# Side-chain replacements in an antibody Fv against HPr

The target is the bacterial phosphocarrier protein HPr.

Target sequence: MIKTQIKIINKLGLHARASAKFVSTAARFQSHIDVTKDSQTVNGKSIMGVMMLAANKGSELTLEIDGPDEEAMNEALVQLINNYFGEGE

Starting Fv, numbered sequentially along each chain: VH: QVQLVQSGAEVKKPGASVKVSCKASGYTSTRADIHWVRQAPGQGLEWVGWISIKRGLTYYAQKFRGRVTMTRDTSISTAYMELSRLRSDDTAVYYCARDYYIRGGRPGTYWGRGTLVTVSS VL: QAVLTQPPSVSGAPGQRVTISCTGSSSNDLEDFDVHWYQQLPGTAPKLLIYGNDDRPSGVPDRFSGSKSGTSASLAITGLQAEDEADYYCQSLDASLIEAVFGGGTQLTVL

All structures and outcomes here are computed predictions, untested by experiment.

## VH Gly105 to Asp and VL Ala95 to Gly

VH Gly105, in CDR-H3, has no consistent target contact, while VL Ala95, in CDR-L3, grazes target Ala16. Swapping in Asp and Gly, respectively, is predicted to leave an about equally good binder, so the starting design remains the parent sequence. Neither position changes its contacts, although VH Tyr101 loses a hydrogen bond to the backbone of target Lys45.

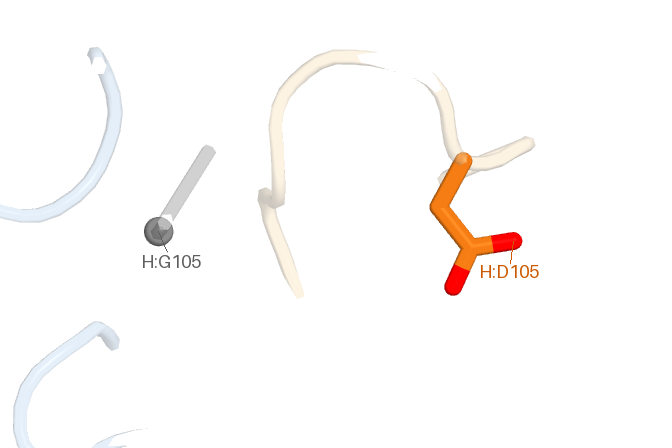
VH Gly105 to Asp is overlaid with the old residue gray and the new orange; target residues, blue in close-ups, are too distant to appear. Here and below, any dashes link polar atoms that lie close in one sampled model; only those that persist from model to model count as bonds in the text.

## VL Ala95 to Gly

This candidate removes only the VL Ala95 methyl group, near target Ala16. Swapped into the parent sequence, Gly does not appreciably alter predicted binding and is not kept. It brushes target Met51 instead, and the VH Tyr101 hydrogen bond again disappears. The methyl group seems dispensable.

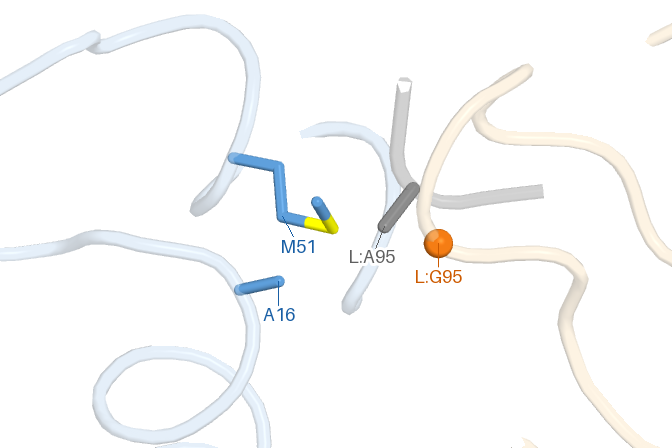
VL Ala95 to Gly is shown with target Ala16 and Met51.

## VH Tyr101 to Val

In CDR-H3, Tyr101 lies against target Lys45 and hydrogen-bonds to its backbone. For the Val replacement, modelled binding is steady, and the parent sequence stands. Val keeps the packing without the bond, while VH Arg55 gains a hydrogen bond to the backbone of target Ser39. A smaller nonpolar group may suffice, or the new bond may compensate.

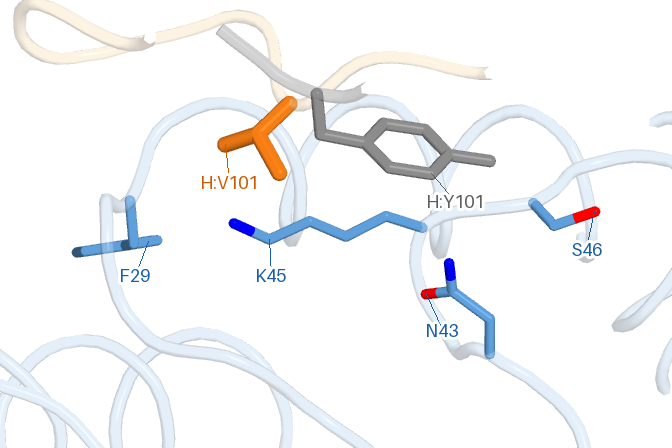
VH Tyr101 to Val is shown with target Phe29, Asn43, Lys45 and Ser46.

## VH Gly105 to Leu

VH Gly105, which lacks a regular target partner, now receives a branched hydrophobic side chain. After this replacement, the Fv is expected to bind as before, and Gly stays. Like Asp, Leu finds no lasting contact, suggesting that side chains here contribute little.

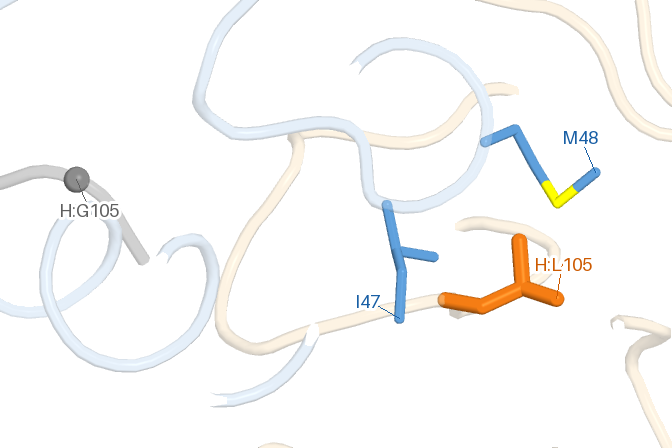
VH Gly105 to Leu is overlaid near target Ile47 and Met48.

## VH Asp33 to His and VH Tyr59 to Thr

Asp33, in CDR-H1, hydrogen-bonds to target Ser46, and Tyr59, in CDR-H2, rests against target Met48 and Met52. The predicted outcome of introducing His and Thr is a large loss of engagement, and both are discarded. The complex cannot be modelled reliably, so the new contacts are unknown. Losing either the carboxylate or the aromatic surface could be responsible.

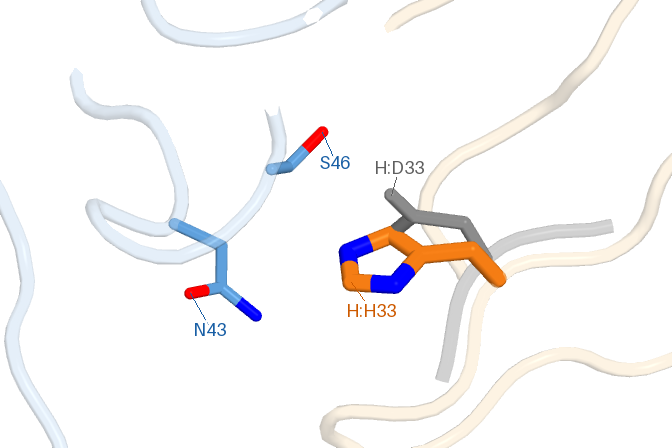
VH Asp33 to His is overlaid on the parent pose with target Asn43 and Ser46.

## VH Asp33 to Leu and VL Ile98 to Phe

This candidate makes the partner of target Ser46 nonpolar and enlarges Ile98, a CDR-L3 residue touching target Met51. Together, Leu and Phe greatly weaken predicted binding, and neither is kept. No dependable binding geometry emerges. A Leu side chain cannot accept a hydrogen bond and Phe might crowd its neighbours, but their effects cannot be separated.

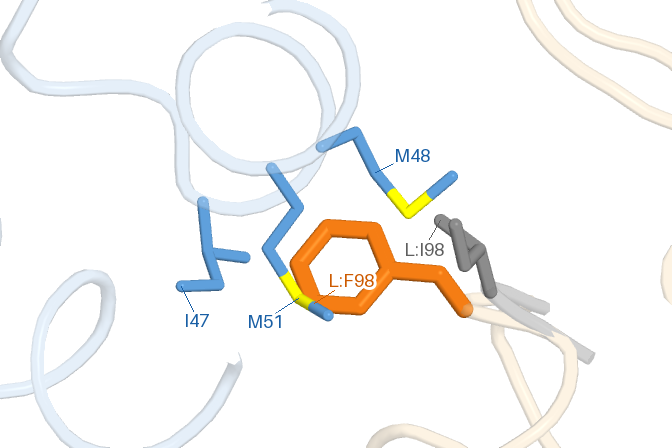
VL Ile98 to Phe is overlaid on the parent pose with target Ile47, Met48 and Met51.

## VH Thr58 to Tyr

Thr58, in CDR-H2, only skims target Met52. Swapping in Tyr is predicted to give a comparable binder, so Thr remains. The ring makes the same marginal contact, perhaps because this side chain points away from the target.

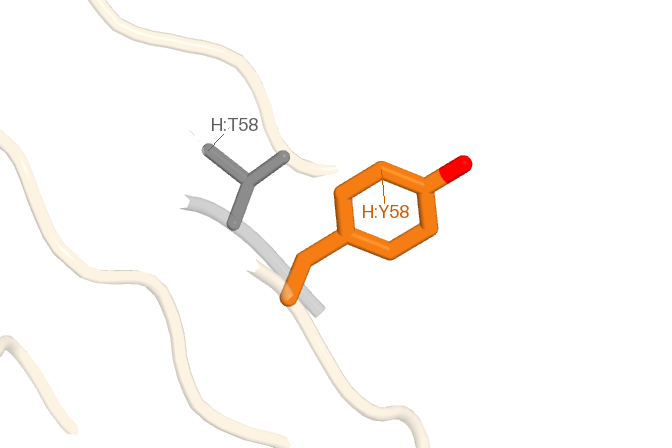
VH Thr58 to Tyr is shown with no target residue near enough to draw.

## VH Asp33 to Gly

Here the sole change removes the side chain that hydrogen-bonds to target Ser46. Placed in the parent sequence, Gly severely impairs predicted binding and is rejected. The binding geometry is again uncertain, but this candidate isolates Asp33. All three candidates lacking it fare far worse, suggesting that its short carboxylate, a good partner for a serine hydroxyl, anchors the interface.

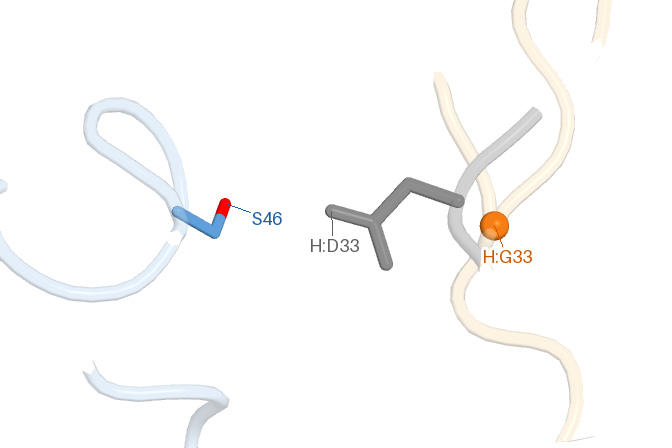
VH Asp33 to Gly is overlaid on the parent pose with target Ser46.

## VH Gly104 to Asp

Gly104, in CDR-H3, lightly touches target Gln30. For Asp, computed binding holds steady, and the parent sequence is unchanged. The contact stays slight, so the added charge apparently finds little use. VH Arg55 gains a hydrogen bond to the backbone of target Ser39, without evident benefit.

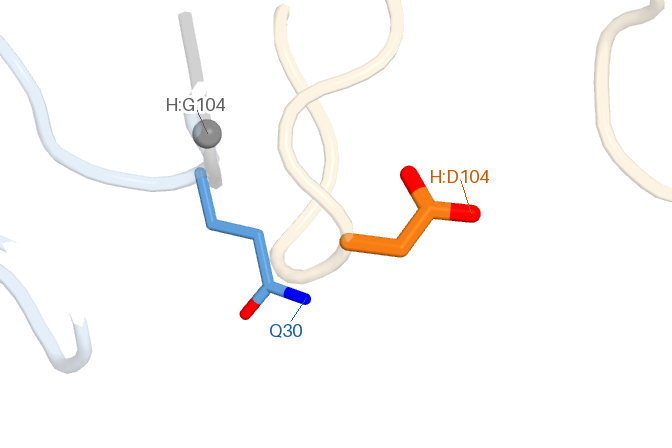
VH Gly104 to Asp is overlaid beside target Gln30.

## VH Arg55 to Lys and VH Asp99 to Glu

Arg55, in CDR-H2, grazes target Thr41, while Asp99, in CDR-H3, has no persistent target contact. After these two charge-preserving replacements, the Fv is expected to bind tighter, and this candidate becomes the parent sequence. Lys55 still grazes Thr41, Glu99 has no firm partner, and VH Tyr101 loses its hydrogen bond to target Lys45. The contacts do not explain the gain, and neither replacement can be credited alone.

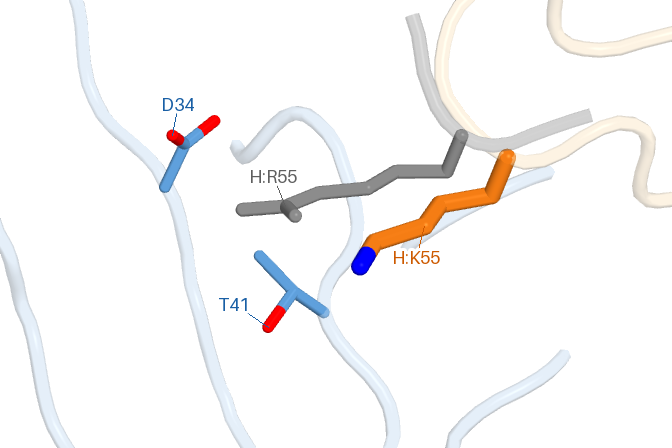
VH Arg55 to Lys is shown with target Asp34 and Thr41.

## VH Lys55 to Asn

The newly installed Lys55 makes only glancing contact with target Thr41. The predicted outcome of changing it to Asn is improved engagement, and Asn is carried forward. It hydrogen-bonds to the backbone of Thr41, in a target strand. A short, neutral amide probably meets that backbone more readily than the long, flexible side chains of Lys or Arg.

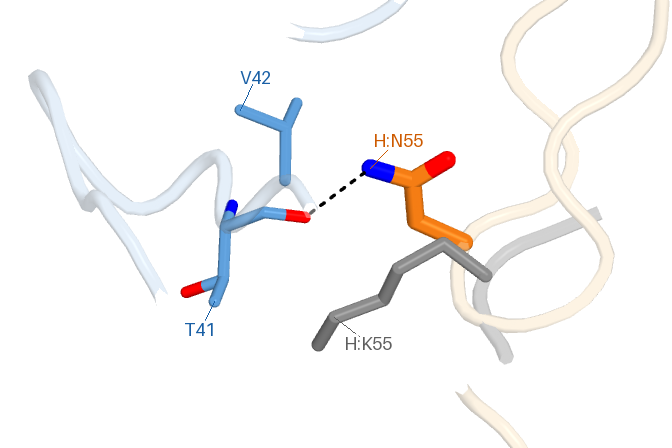
VH Lys55 to Asn is shown with target Thr41 and Val42.

## VH Glu99 to Ser

In the current parent sequence, Glu99 just reaches target Ser46. Ser at this position weakens modelled binding, so Glu stays. The shorter side chain has no consistent target contact. Reach, negative charge or support of the loop may matter, although so faint a contact cannot settle which.

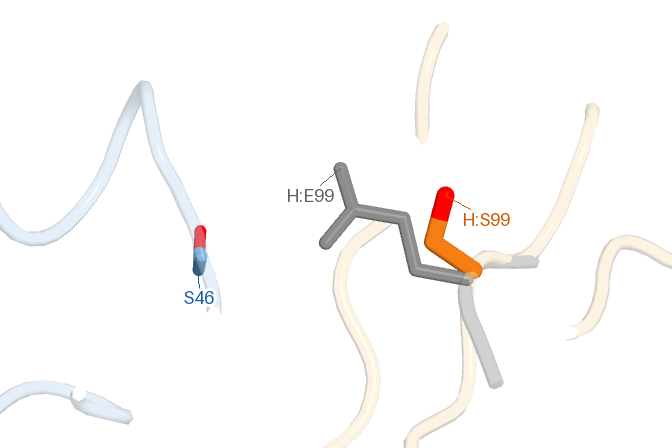
VH Glu99 to Ser is shown with target Ser46.

## VH Leu57 to Phe and VL Phe33 to Ile

VH Leu57, in CDR-H2, brushes target Gln40 and Met52, while VL Phe33, in CDR-L1, covers target Ala16 and Ala20. Swapping in Phe and Ile, respectively, is predicted to leave a similarly good binder, and neither is adopted.

VH Phe57 packs against target Gln40, Val42 and Met52, whereas VL Ile33 only skims target Arg17 and Ala20. The VL Glu31 backbone gains a hydrogen bond to target Arg17, and VL Asp32 gains packing and a salt bridge with target Lys21. Gains and losses may cancel.

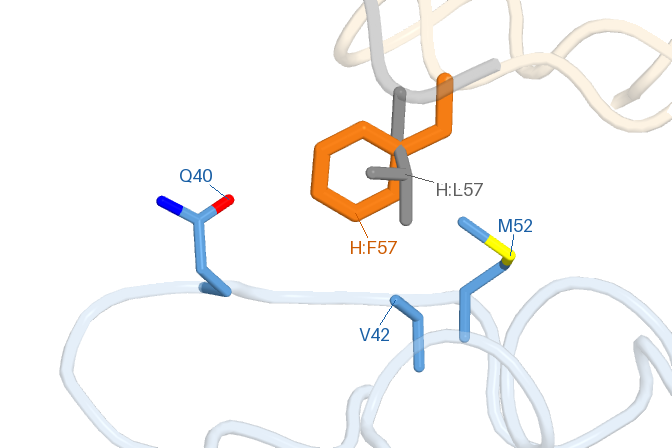
VH Leu57 to Phe is shown with target Gln40, Val42 and Met52.

## VH Trp50 to Tyr and VH Tyr101 to Phe

Trp50, in CDR-H2, spans target Met48, Gly49 and Met52, and Tyr101 lies against target Asn43 and Lys45. Introduced into the parent sequence, the two replacements impair predicted binding and are dropped. Phe101 retains its partners, while Tyr50 keeps the methionines but loses Gly49. The broader indole may better fill the hollow that glycine leaves on this helix, though neither replacement is tested alone.

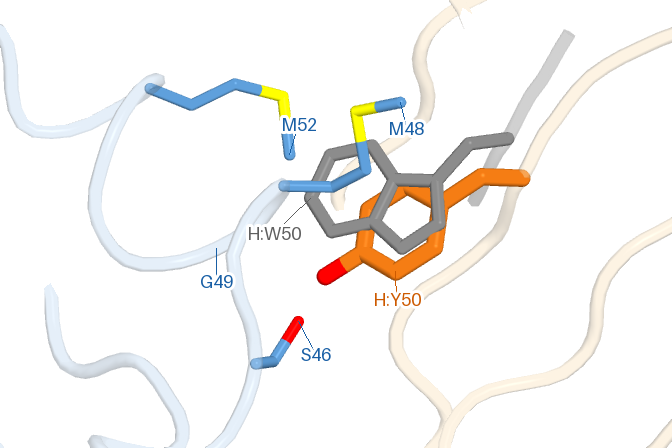
VH Trp50 to Tyr is shown with target Ser46, Met48, Gly49 and Met52.

## VL Ile98 to Lys

VL Ile98 presents a branched hydrocarbon to target Met51. For Lys, predicted binding is higher, and the replacement enters the parent sequence. Lys also lies against Met51, so the contacts offer no clear explanation. Its methylene groups may preserve packing while its charged tip better suits partly exposed surroundings.

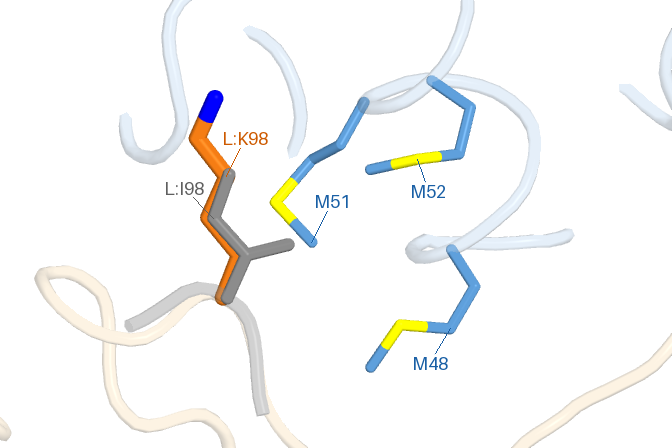
VL Ile98 to Lys is shown with target Met48, Met51 and Met52.

## VL Lys98 to Glu

This candidate reverses the charge of the residue resting on target Met51. After the replacement, the Fv is expected to bind tighter, and Glu is retained. It packs against target Ala16 and hydrogen-bonds to its backbone. Nearby, the VL Asp29 backbone gains a hydrogen bond to target Arg17, VL Asp32 shifts its packing from target Arg17 to Lys21, and VL Leu93 loses its packing against target Met51.

Since both Lys and Glu improve on Ile, a long side chain with a polar tip seems useful. Glu probably adds an acceptor for an exposed backbone NH at the start of a target helix.

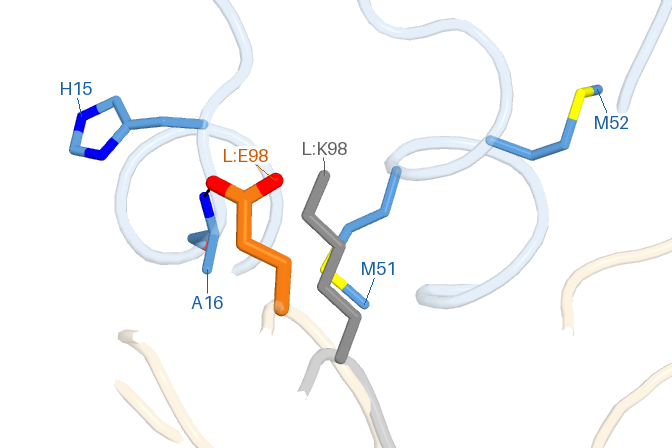
VL Lys98 to Glu is shown with target His15, Ala16, Met51 and Met52.

## VL Asp29 to His

Asp29, in CDR-L1, holds target Arg17 through a salt bridge and a hydrogen bond from its own backbone. His here weakens predicted binding, so Asp stays. His only brushes Arg17, VL Asp32 moves its packing from target Lys21 back to Arg17, and VL Leu93 regains target Met51. The likely cause is loss of the charge pairing, which His cannot supply.

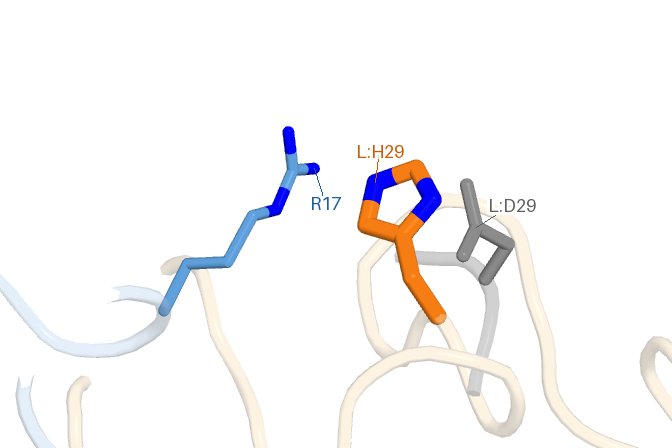
VL Asp29 to His is shown with target Arg17.

## The resulting Fv and what HPr wants from a binder

The best design carries VH Arg55 to Asn, VH Asp99 to Glu and VL Ile98 to Glu. It is predicted to bind far better than the start, with a confidently modelled interface.

Final sequence: VH: QVQLVQSGAEVKKPGASVKVSCKASGYTSTRADIHWVRQAPGQGLEWVGWISIKNGLTYYAQKFRGRVTMTRDTSISTAYMELSRLRSDDTAVYYCAREYYIRGGRPGTYWGRGTLVTVSS VL: QAVLTQPPSVSGAPGQRVTISCTGSSSNDLEDFDVHWYQQLPGTAPKLLIYGNDDRPSGVPDRFSGSKSGTSASLAITGLQAEDEADYYCQSLDASLEEAVFGGGTQLTVL

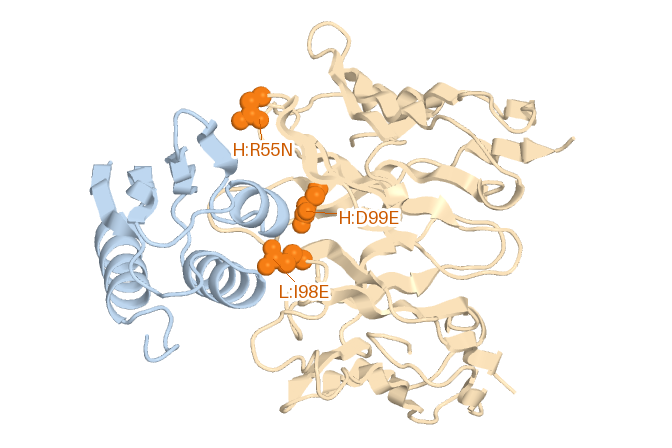
The whole complex shows HPr in pale blue and the Fv in pale orange, with side chains that differ from the start as orange spheres.

The predictions favor Asp at VH 33 facing target Ser46, beside an aromatic surface of VH Trp47, Trp50 and Tyr59 covering the target's methionine-rich helix. Around this centre, they favor well-placed polar groups: Asn at VH 55 for the backbone of target Thr41, Glu at VL 98 for the backbone of target Ala16, and Asp at VL 29 pairing, alongside VL Asp32, with target Arg17.

They disfavor removing the carboxylate at VH 33 or VL 29, shortening VH Glu99 to Ser, and combining Tyr at VH 50 with Phe at VH 101. The bulk or charge tried at VH 58, 104 and 105, where side chains find no firm partner, brings no predicted benefit.